# Mutational analysis of a nanobody interface

The target is bacterial 2-C-methyl-D-erythritol 2,4-cyclodiphosphate synthase.

Target sequence: MKIRVGHGYDVHRWGSDKPLILGGVEIEHHQGLVAHSDGDVVLHAVTDAVLGALALGDIGQHFPDTDERYAGADSAELLSHAVSLCQEKEFKTGNIDVTIVAQAPKMAPHIDDMRSSIAQCLKTCIDNVNVKATTTEKLGFVGREEGIACHAVVLMESF

Starting nanobody, numbered sequentially along the chain: QGQLVESGGGLVQPGGSLRLSCADAGDVFVFHTMAWYRQAPGKERELVARIRSTGIARYADFVKGRFTISRDNAKSTLYLQMNSLKPEDTAMYYCARSYSNRETGRYSYYWGQGTRVTVSA

Here is the predicted structure of the unmutated complex.
Amino acid sequence: MKIRVGHGYDVHRWGSDKPLILGGVEIEHHQGLVAHSDGDVVLHAVTDAVLGALALGDIGQHFPDTDERYAGADSAELLSHAVSLCQEKEFKTGNIDVTIVAQAPKMAPHIDDMRSSIAQCLKTCIDNVNVKATTTEKLGFVGREEGIACHAVVLMESF
Amino acid sequence: QGQLVESGGGLVQPGGSLRLSCADAGDVFVFHTMAWYRQAPGKERELVARIRSTGIARYADFVKGRFTISRDNAKSTLYLQMNSLKPEDTAMYYCARSYSNRETGRYSYYWGQGTRVTVSA
Repeated sequence: MKIRVGHGYDVHRWGSDKPLILGGVEIEHHQGLVAHSDGDVVLHAVTDAVLGALALGDIGQHFPDTDERYAGADSAELLSHAVSLCQEKEFKTGNIDVTIVAQAPKMAPHIDDMRSSIAQCLKTCIDNVNVKATTTEKLGFVGREEGIACHAVVLMESF
Repeated sequence: QGQLVESGGGLVQPGGSLRLSCADAGDVFVFHTMAWYRQAPGKERELVARIRSTGIARYADFVKGRFTISRDNAKSTLYLQMNSLKPEDTAMYYCARSYSNRETGRYSYYWGQGTRVTVSA
């Protein structure tokens, strides 16, 4: 059995009229994130982690922001494509740990729905998916509510 | 021409049903949120329902369980099943595919031409 680790990090600026979508879940909020896709910073970080684990580059290499076909695309489908690439190399998800760094909105009510959405995309059980959130105590760009960030760490394992 | 083509509109009596379809000739349907909007004469275009690529749907409050949005990704086709139709449902119904302007980040839609639904005796 081969085991590979991947890490994803993504940041998006607040300030759009998009719905706020995080971890595949639409969350009530007064503004959305600025992005070429649906702005789901959580699924972007997860996608980068999955691609990184297999040395397949990053989300921008696979879904360039210059390609109009993906303008406004759902990040869940982008992630599903990345997972299919891993399956072609005979790797599957072991587990994933996700940290959302945001001052607002409150993430706690949505954590289980995010875990379920991510597990579905990764084709794994919910027990392999953790999602947690933290503020920065009003420090930095997250604390000033200029944007939100996400880290994802994934373990991929061979069949 | 790479556009969304709606069908299934028509004249129906109150309480009746219609099924709207929207064919997307492009090869990117599977990646996008799809929606139905409507516009009555003299009114602004308003959301009826939207459905994410995953199949998760949301409905405007006025729908109240009467309409069902669905998608067939293999056929690149969006549907709206409309039941218990009322005269106030009379409008032009538009299919929409999600779009984000790269330069502004504004969320928008590519729009179809629309199909007319008329609910009257």

All structures and outcomes are computed rather than measured, with each effect drawn from a comparison of predicted interfaces.

(1) With R50H/S100R, the complex is predicted to be far more loosely bound than with the starting design, which remains the template (the best design so far). Originally, binder R50 forms a salt bridge with target E26, and binder S100 hydrogen-bonds to target K18 and the A35 backbone. The mutant cannot be placed reliably. Histidine probably gives up the bridge, and arginine may crowd or repel K18.

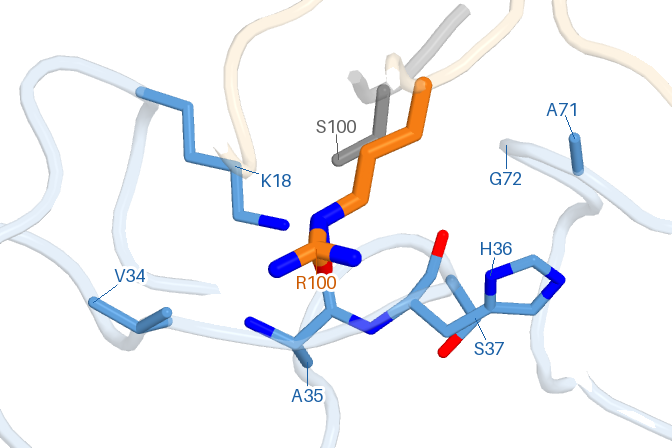
S100R near target K18, A35 and H36, with the old side chain gray, the new one orange and target residues blue. Only one of the repeated predictions is pictured each time, with dashes for its possible hydrogen bonds; the text goes by what most predictions agree on, which may be fewer bonds.

(2) Swapping in H32V/T33Y gives a much weaker predicted binder. In the template's CDR1, H32 lies against target G72 and A73 and hydrogen-bonds to the R69 backbone, while binder T33 bonds to target D74 through both backbone and side chain. No dependable binding mode emerges, perhaps because tyrosine cannot position its hydroxyl as threonine does and valine has no polar side-chain group.

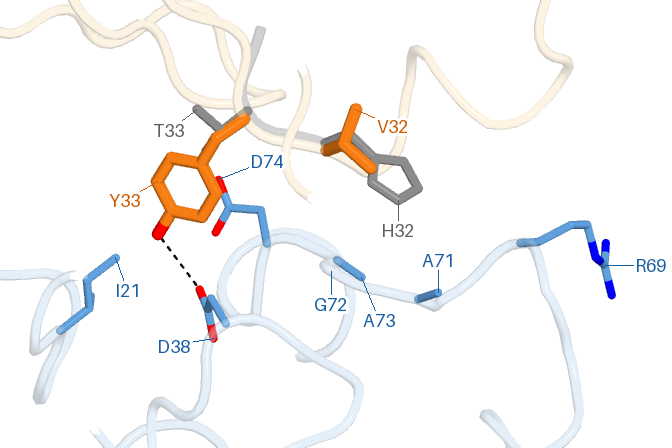
H32V/T33Y beside target R69, G72, A73 and D74.

(3) The binder bearing H32S/R106Y is expected to engage the target far less tightly than the template. Its position is uncertain, but serine may be too small to cover target G72 and A73, and tyrosine cannot reproduce the salt bridge from binder R106 to target D17.

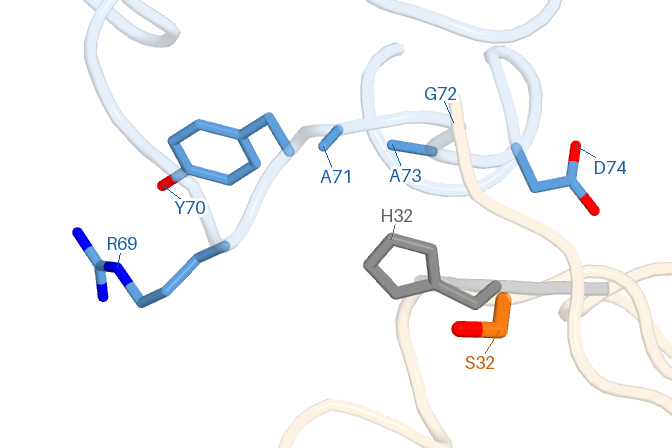
H32S with target R69, G72 and A73.

(4) With R58K/S100A, the modelled complex seems about as tightly bound as before, and the template is kept. Binder K58 preserves the arginine's salt bridge to target E26. Binder A100 trades the serine's hydrogen bonds for contact with target H36, suggesting that the hydroxyl is dispensable here if the residue stays small.

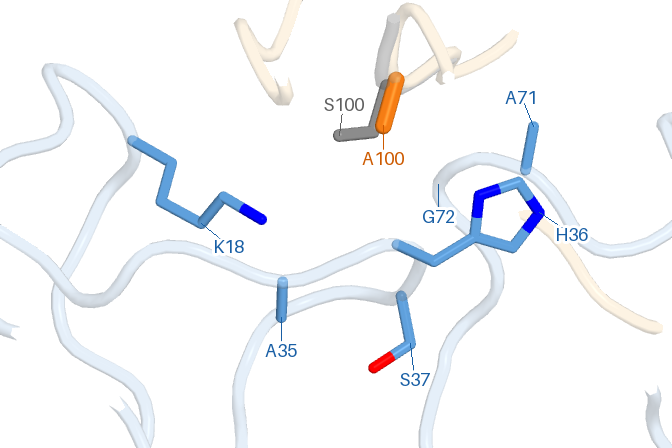
S100A among target K18, A35 and H36.

(5) Introducing T33R/R58H leaves a weaker predicted binder, with no trustworthy placement. The mutations remove the threonine hydroxyl that bonds to target D74 and the arginine that pairs with target E26. Although the charge of binder R33 complements D74, its length may not suit so close an approach.

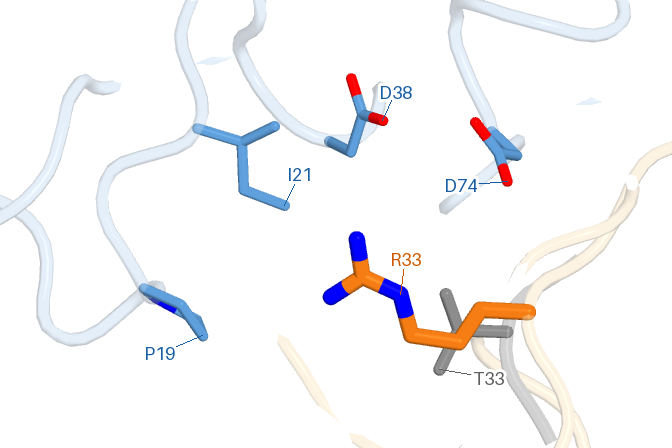
T33R near target I21, D38 and D74.

(6) The T33A/R50H binder is computed to hold the target less tightly than the template. Its geometry is unresolved, but alanine cannot make the side-chain hydrogen bond to target D74, and a mostly neutral histidine is a poor partner for target E26. Either loss could be responsible.

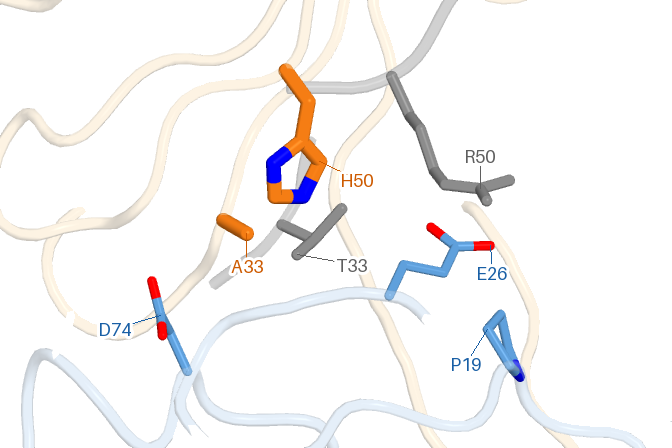
T33A/R50H with target P19, E26 and D74.

(7) With F31L/R58K, the complex is predicted to be more tightly bound, and this design becomes the template. Binder L31 keeps the phenylalanine's contact with target Y70 and its backbone hydrogen bond to D74, while contact with target E77 passes to binder S53. Binder K58 still pairs with target E26. Since R58K was part of the neutral pair in step 4, the smaller, more flexible leucine is the likelier cause, though this step does not isolate it.

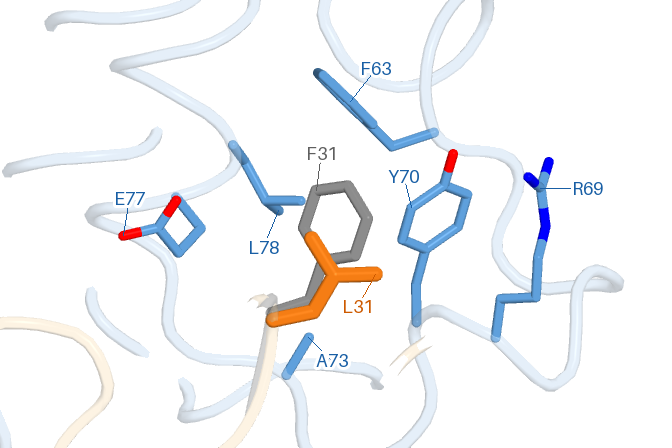
F31L beside target Y70, E77 and L78.

(8) Swapping in R52I/S100F yields a far weaker predicted binder that finds no convincing orientation. In the starting complex, binder R52 rests on target I21 and forms salt bridges with D38 and D74, which isoleucine cannot do. Phenylalanine also puts a large ring where the small serine bonded to target K18 and A35.

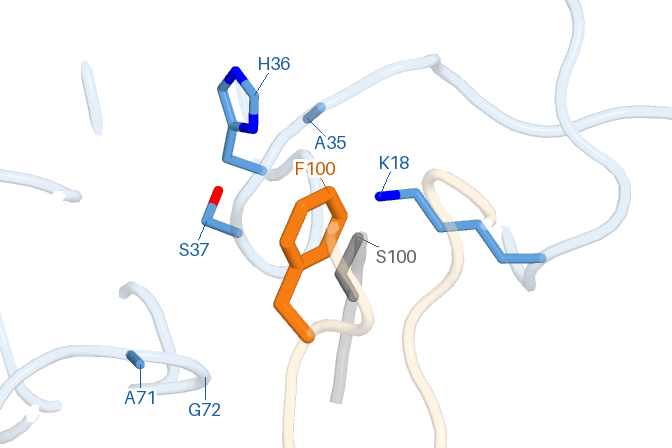
S100F near target K18, A35, H36 and A71.

(9) The binder bearing V30R/I56V is expected to engage the target more tightly than the template, and replaces it. Binder V30 only grazes target E77, whereas the longer, positively charged R30 forms a salt bridge with this helix residue. Binder position 56 makes no persistent contact in either form, so the bridge is the more plausible source of the gain, which comes despite a lost hydrogen bond from binder Y99 to target E68.

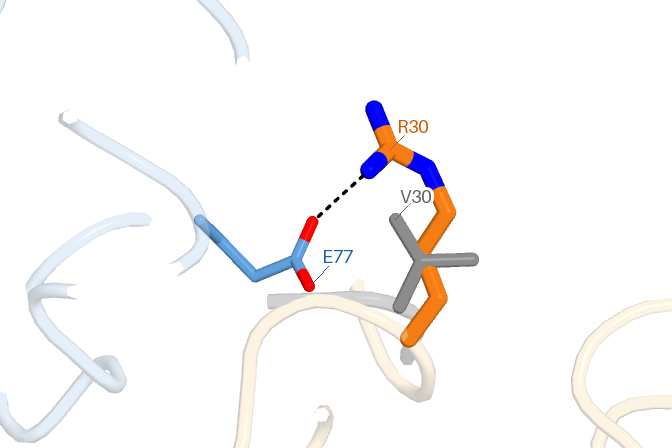
V30R and target E77.

(10) With S98T, the modelled complex seems more tightly bound, and the mutation is carried forward. Threonine retains the serine's hydrogen bond to the target G72 backbone, while binder Y107 exchanges contact with target K18 for H36. The added methyl group may steady CDR3 in a better-fitting shape while leaving the hydroxyl available.

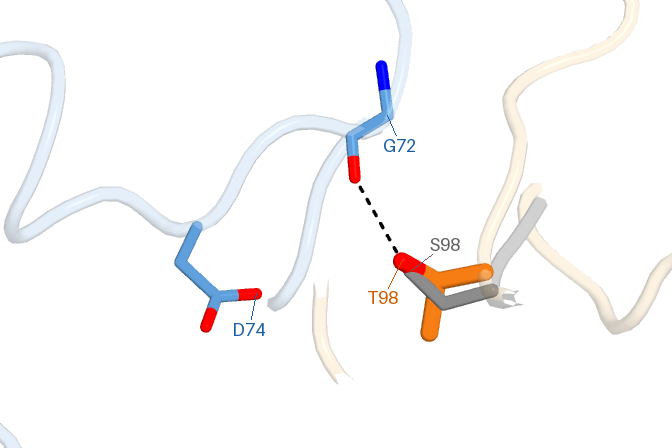
S98T with target G72 and D74.

(11) Introducing H32I/R52Y produces a much weaker predicted binder whose placement is unclear. In the template, H32 still covers target G72 and A73, but binder R52 now only brushes target I21, G24 and D74. Branched isoleucine may fit that backbone surface less well than a flat ring, or the arginine's charge may matter even without a steady salt bridge.

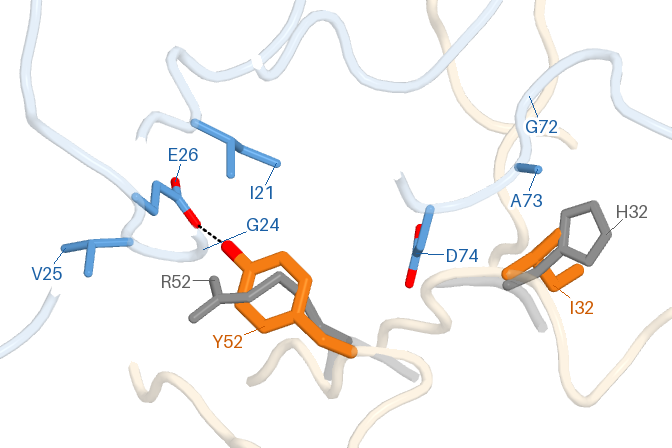
H32I/R52Y among target I21, G24, G72, A73 and D74.

(12) The R50G/R52H binder is computed to engage the target far less tightly than the template, and no reliable complex results. Glycine removes the side chain that lies on target P19 and pairs with E26. Replacing both CDR2 arginines also strips positive charge from a surface facing several target carboxylates, a likely reason for the decline.

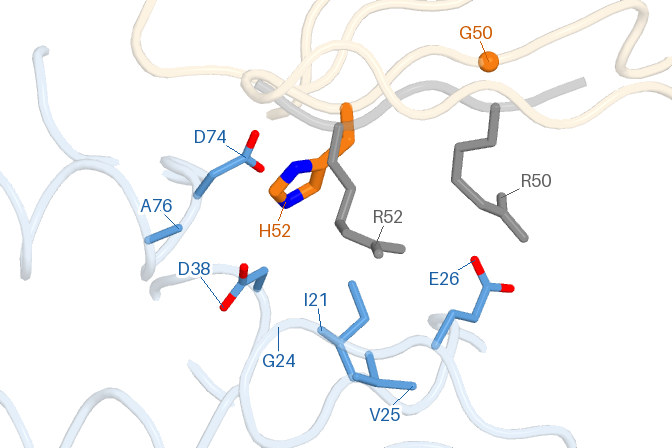
R50G/R52H near target I21, E26, D38 and D74.

(13) With L31F/T98V, the complex is predicted to be far more loosely bound. Binder F31 keeps the leucine's contacts and adds target L78. Binder V98, shaped like threonine but lacking its hydroxyl, loses the hydrogen bond to target G72. Among other shifts, binder H32 leaves target G72 and A73 for the R69 backbone, and binder R50 leaves target P19. This step cannot apportion the loss between the two mutations.

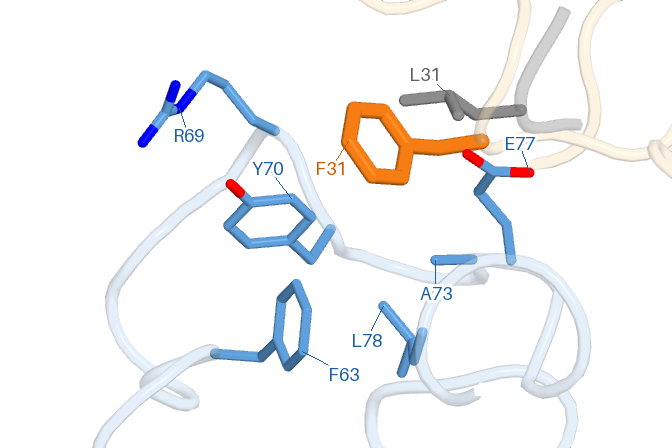
L31F with target Y70, E77 and L78.

(14) Swapping in Y99Q/R102S gives predicted binding much like that of the template, which is retained. Tyrosine and glutamine alike only skim target A71 and G72, and serine gives up the arginine's contact with target T66. Both CDR3 positions therefore appear peripheral.

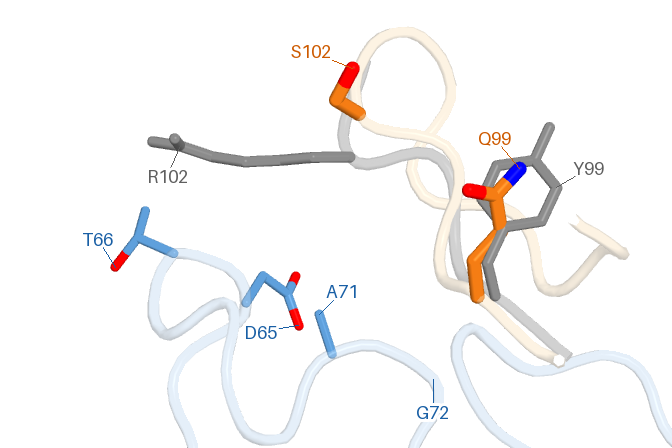
Y99Q/R102S near target T66, A71 and G72.

(15) The binder bearing S100V is expected to hold the target far less tightly than the template. Binder S100 by now hydrogen-bonds to the target H36 backbone and touches A71. Valine contacts target G72 instead, and binder Y107 returns from target H36 to K18. Because alanine was tolerated in step 4, albeit in a pair on an earlier template, added bulk probably matters more than the missing hydroxyl.

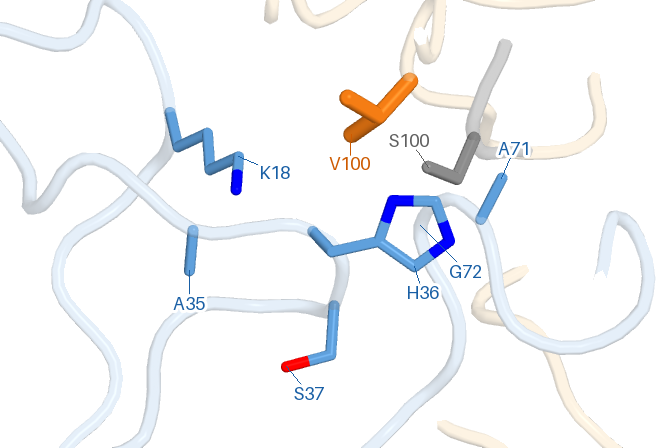
S100V among target K18, H36, A71 and G72.

(16) With S100Y, the modelled complex seems far more loosely bound. The ring touches target A35, H36 and A71, but the serine's hydrogen bond is gone, and binder Y107 again moves from target H36 to K18. A large residue here may wedge CDR3 out of position even as it reaches more of the target.

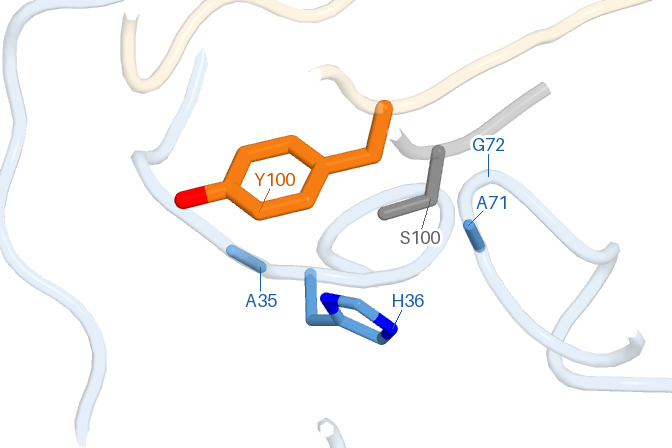
S100Y beside target A35, H36 and A71.

(17) Introducing L31F alone leaves a far weaker predicted binder. Both residues contact target Y70 and E77 and keep the backbone bond to D74, so local contacts do not explain the result. Further away, binder R50 and K58 lose their packing against target P19 and E26, respectively, hinting that the ring shifts the whole nanobody. This mutation could by itself account for step 13, leaving the effect of T98V unknown.

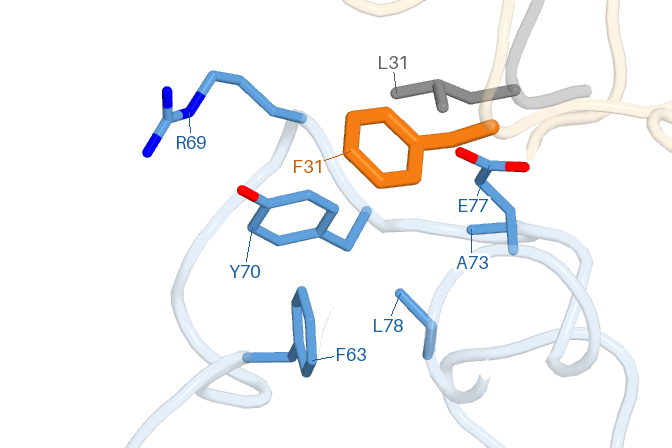
L31F near target F63, Y70 and E77.

The best design is the template from step 10, carrying V30R/F31L/I56V/R58K/S98T. It is predicted to bind far better than the starting nanobody, although confidence in its modelled interface is only moderate.

Final sequence: QGQLVESGGGLVQPGGSLRLSCADAGDVFRLHTMAWYRQAPGKERELVARIRSTGVAKYADFVKGRFTISRDNAKSTLYLQMNSLKPEDTAMYYCARTYSNRETGRYSYYWGQGTRVTVSA

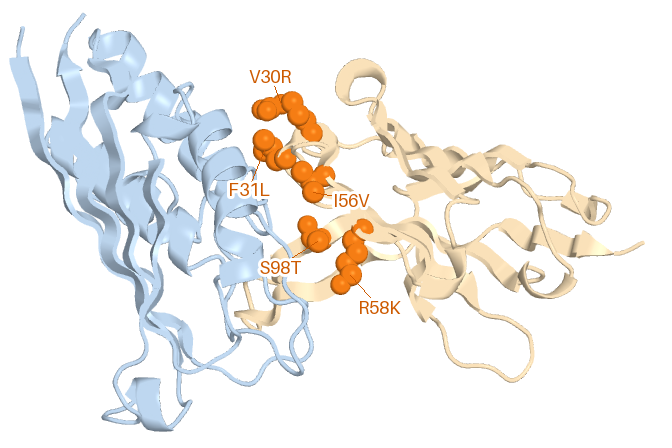
The final complex, with the target pale blue, the binder pale orange and side chains that differ from the start as orange spheres.

The predictions favor a binder that fits closely against the target loop from R69 to D74 and offers positive charge to the surrounding acidic residues. At the center, binder T33 and S53 and the backbone of L31 hydrogen-bond to target D74, while binder H32 and T98 meet target G72. Single mutations give the firmest preferences in the binder: leucine over phenylalanine at 31, threonine over serine at 98, and a small serine over valine or tyrosine at 100. Around this core, binder R30 pairs with target E77, binder R50 with target E26, and binder K58 with target E26 and E28, so long, basic side chains appear to suit these sites. Binder Y107 adds an aromatic surface against target H36 to D38, whereas binder positions 99 and 102 seem tolerant of change.

The predictions argue against extra bulk at binder positions 31 and 100, even where it adds contacts. They also discourage replacing binder H32, T33, R50 or R52, though that evidence comes only from paired mutations.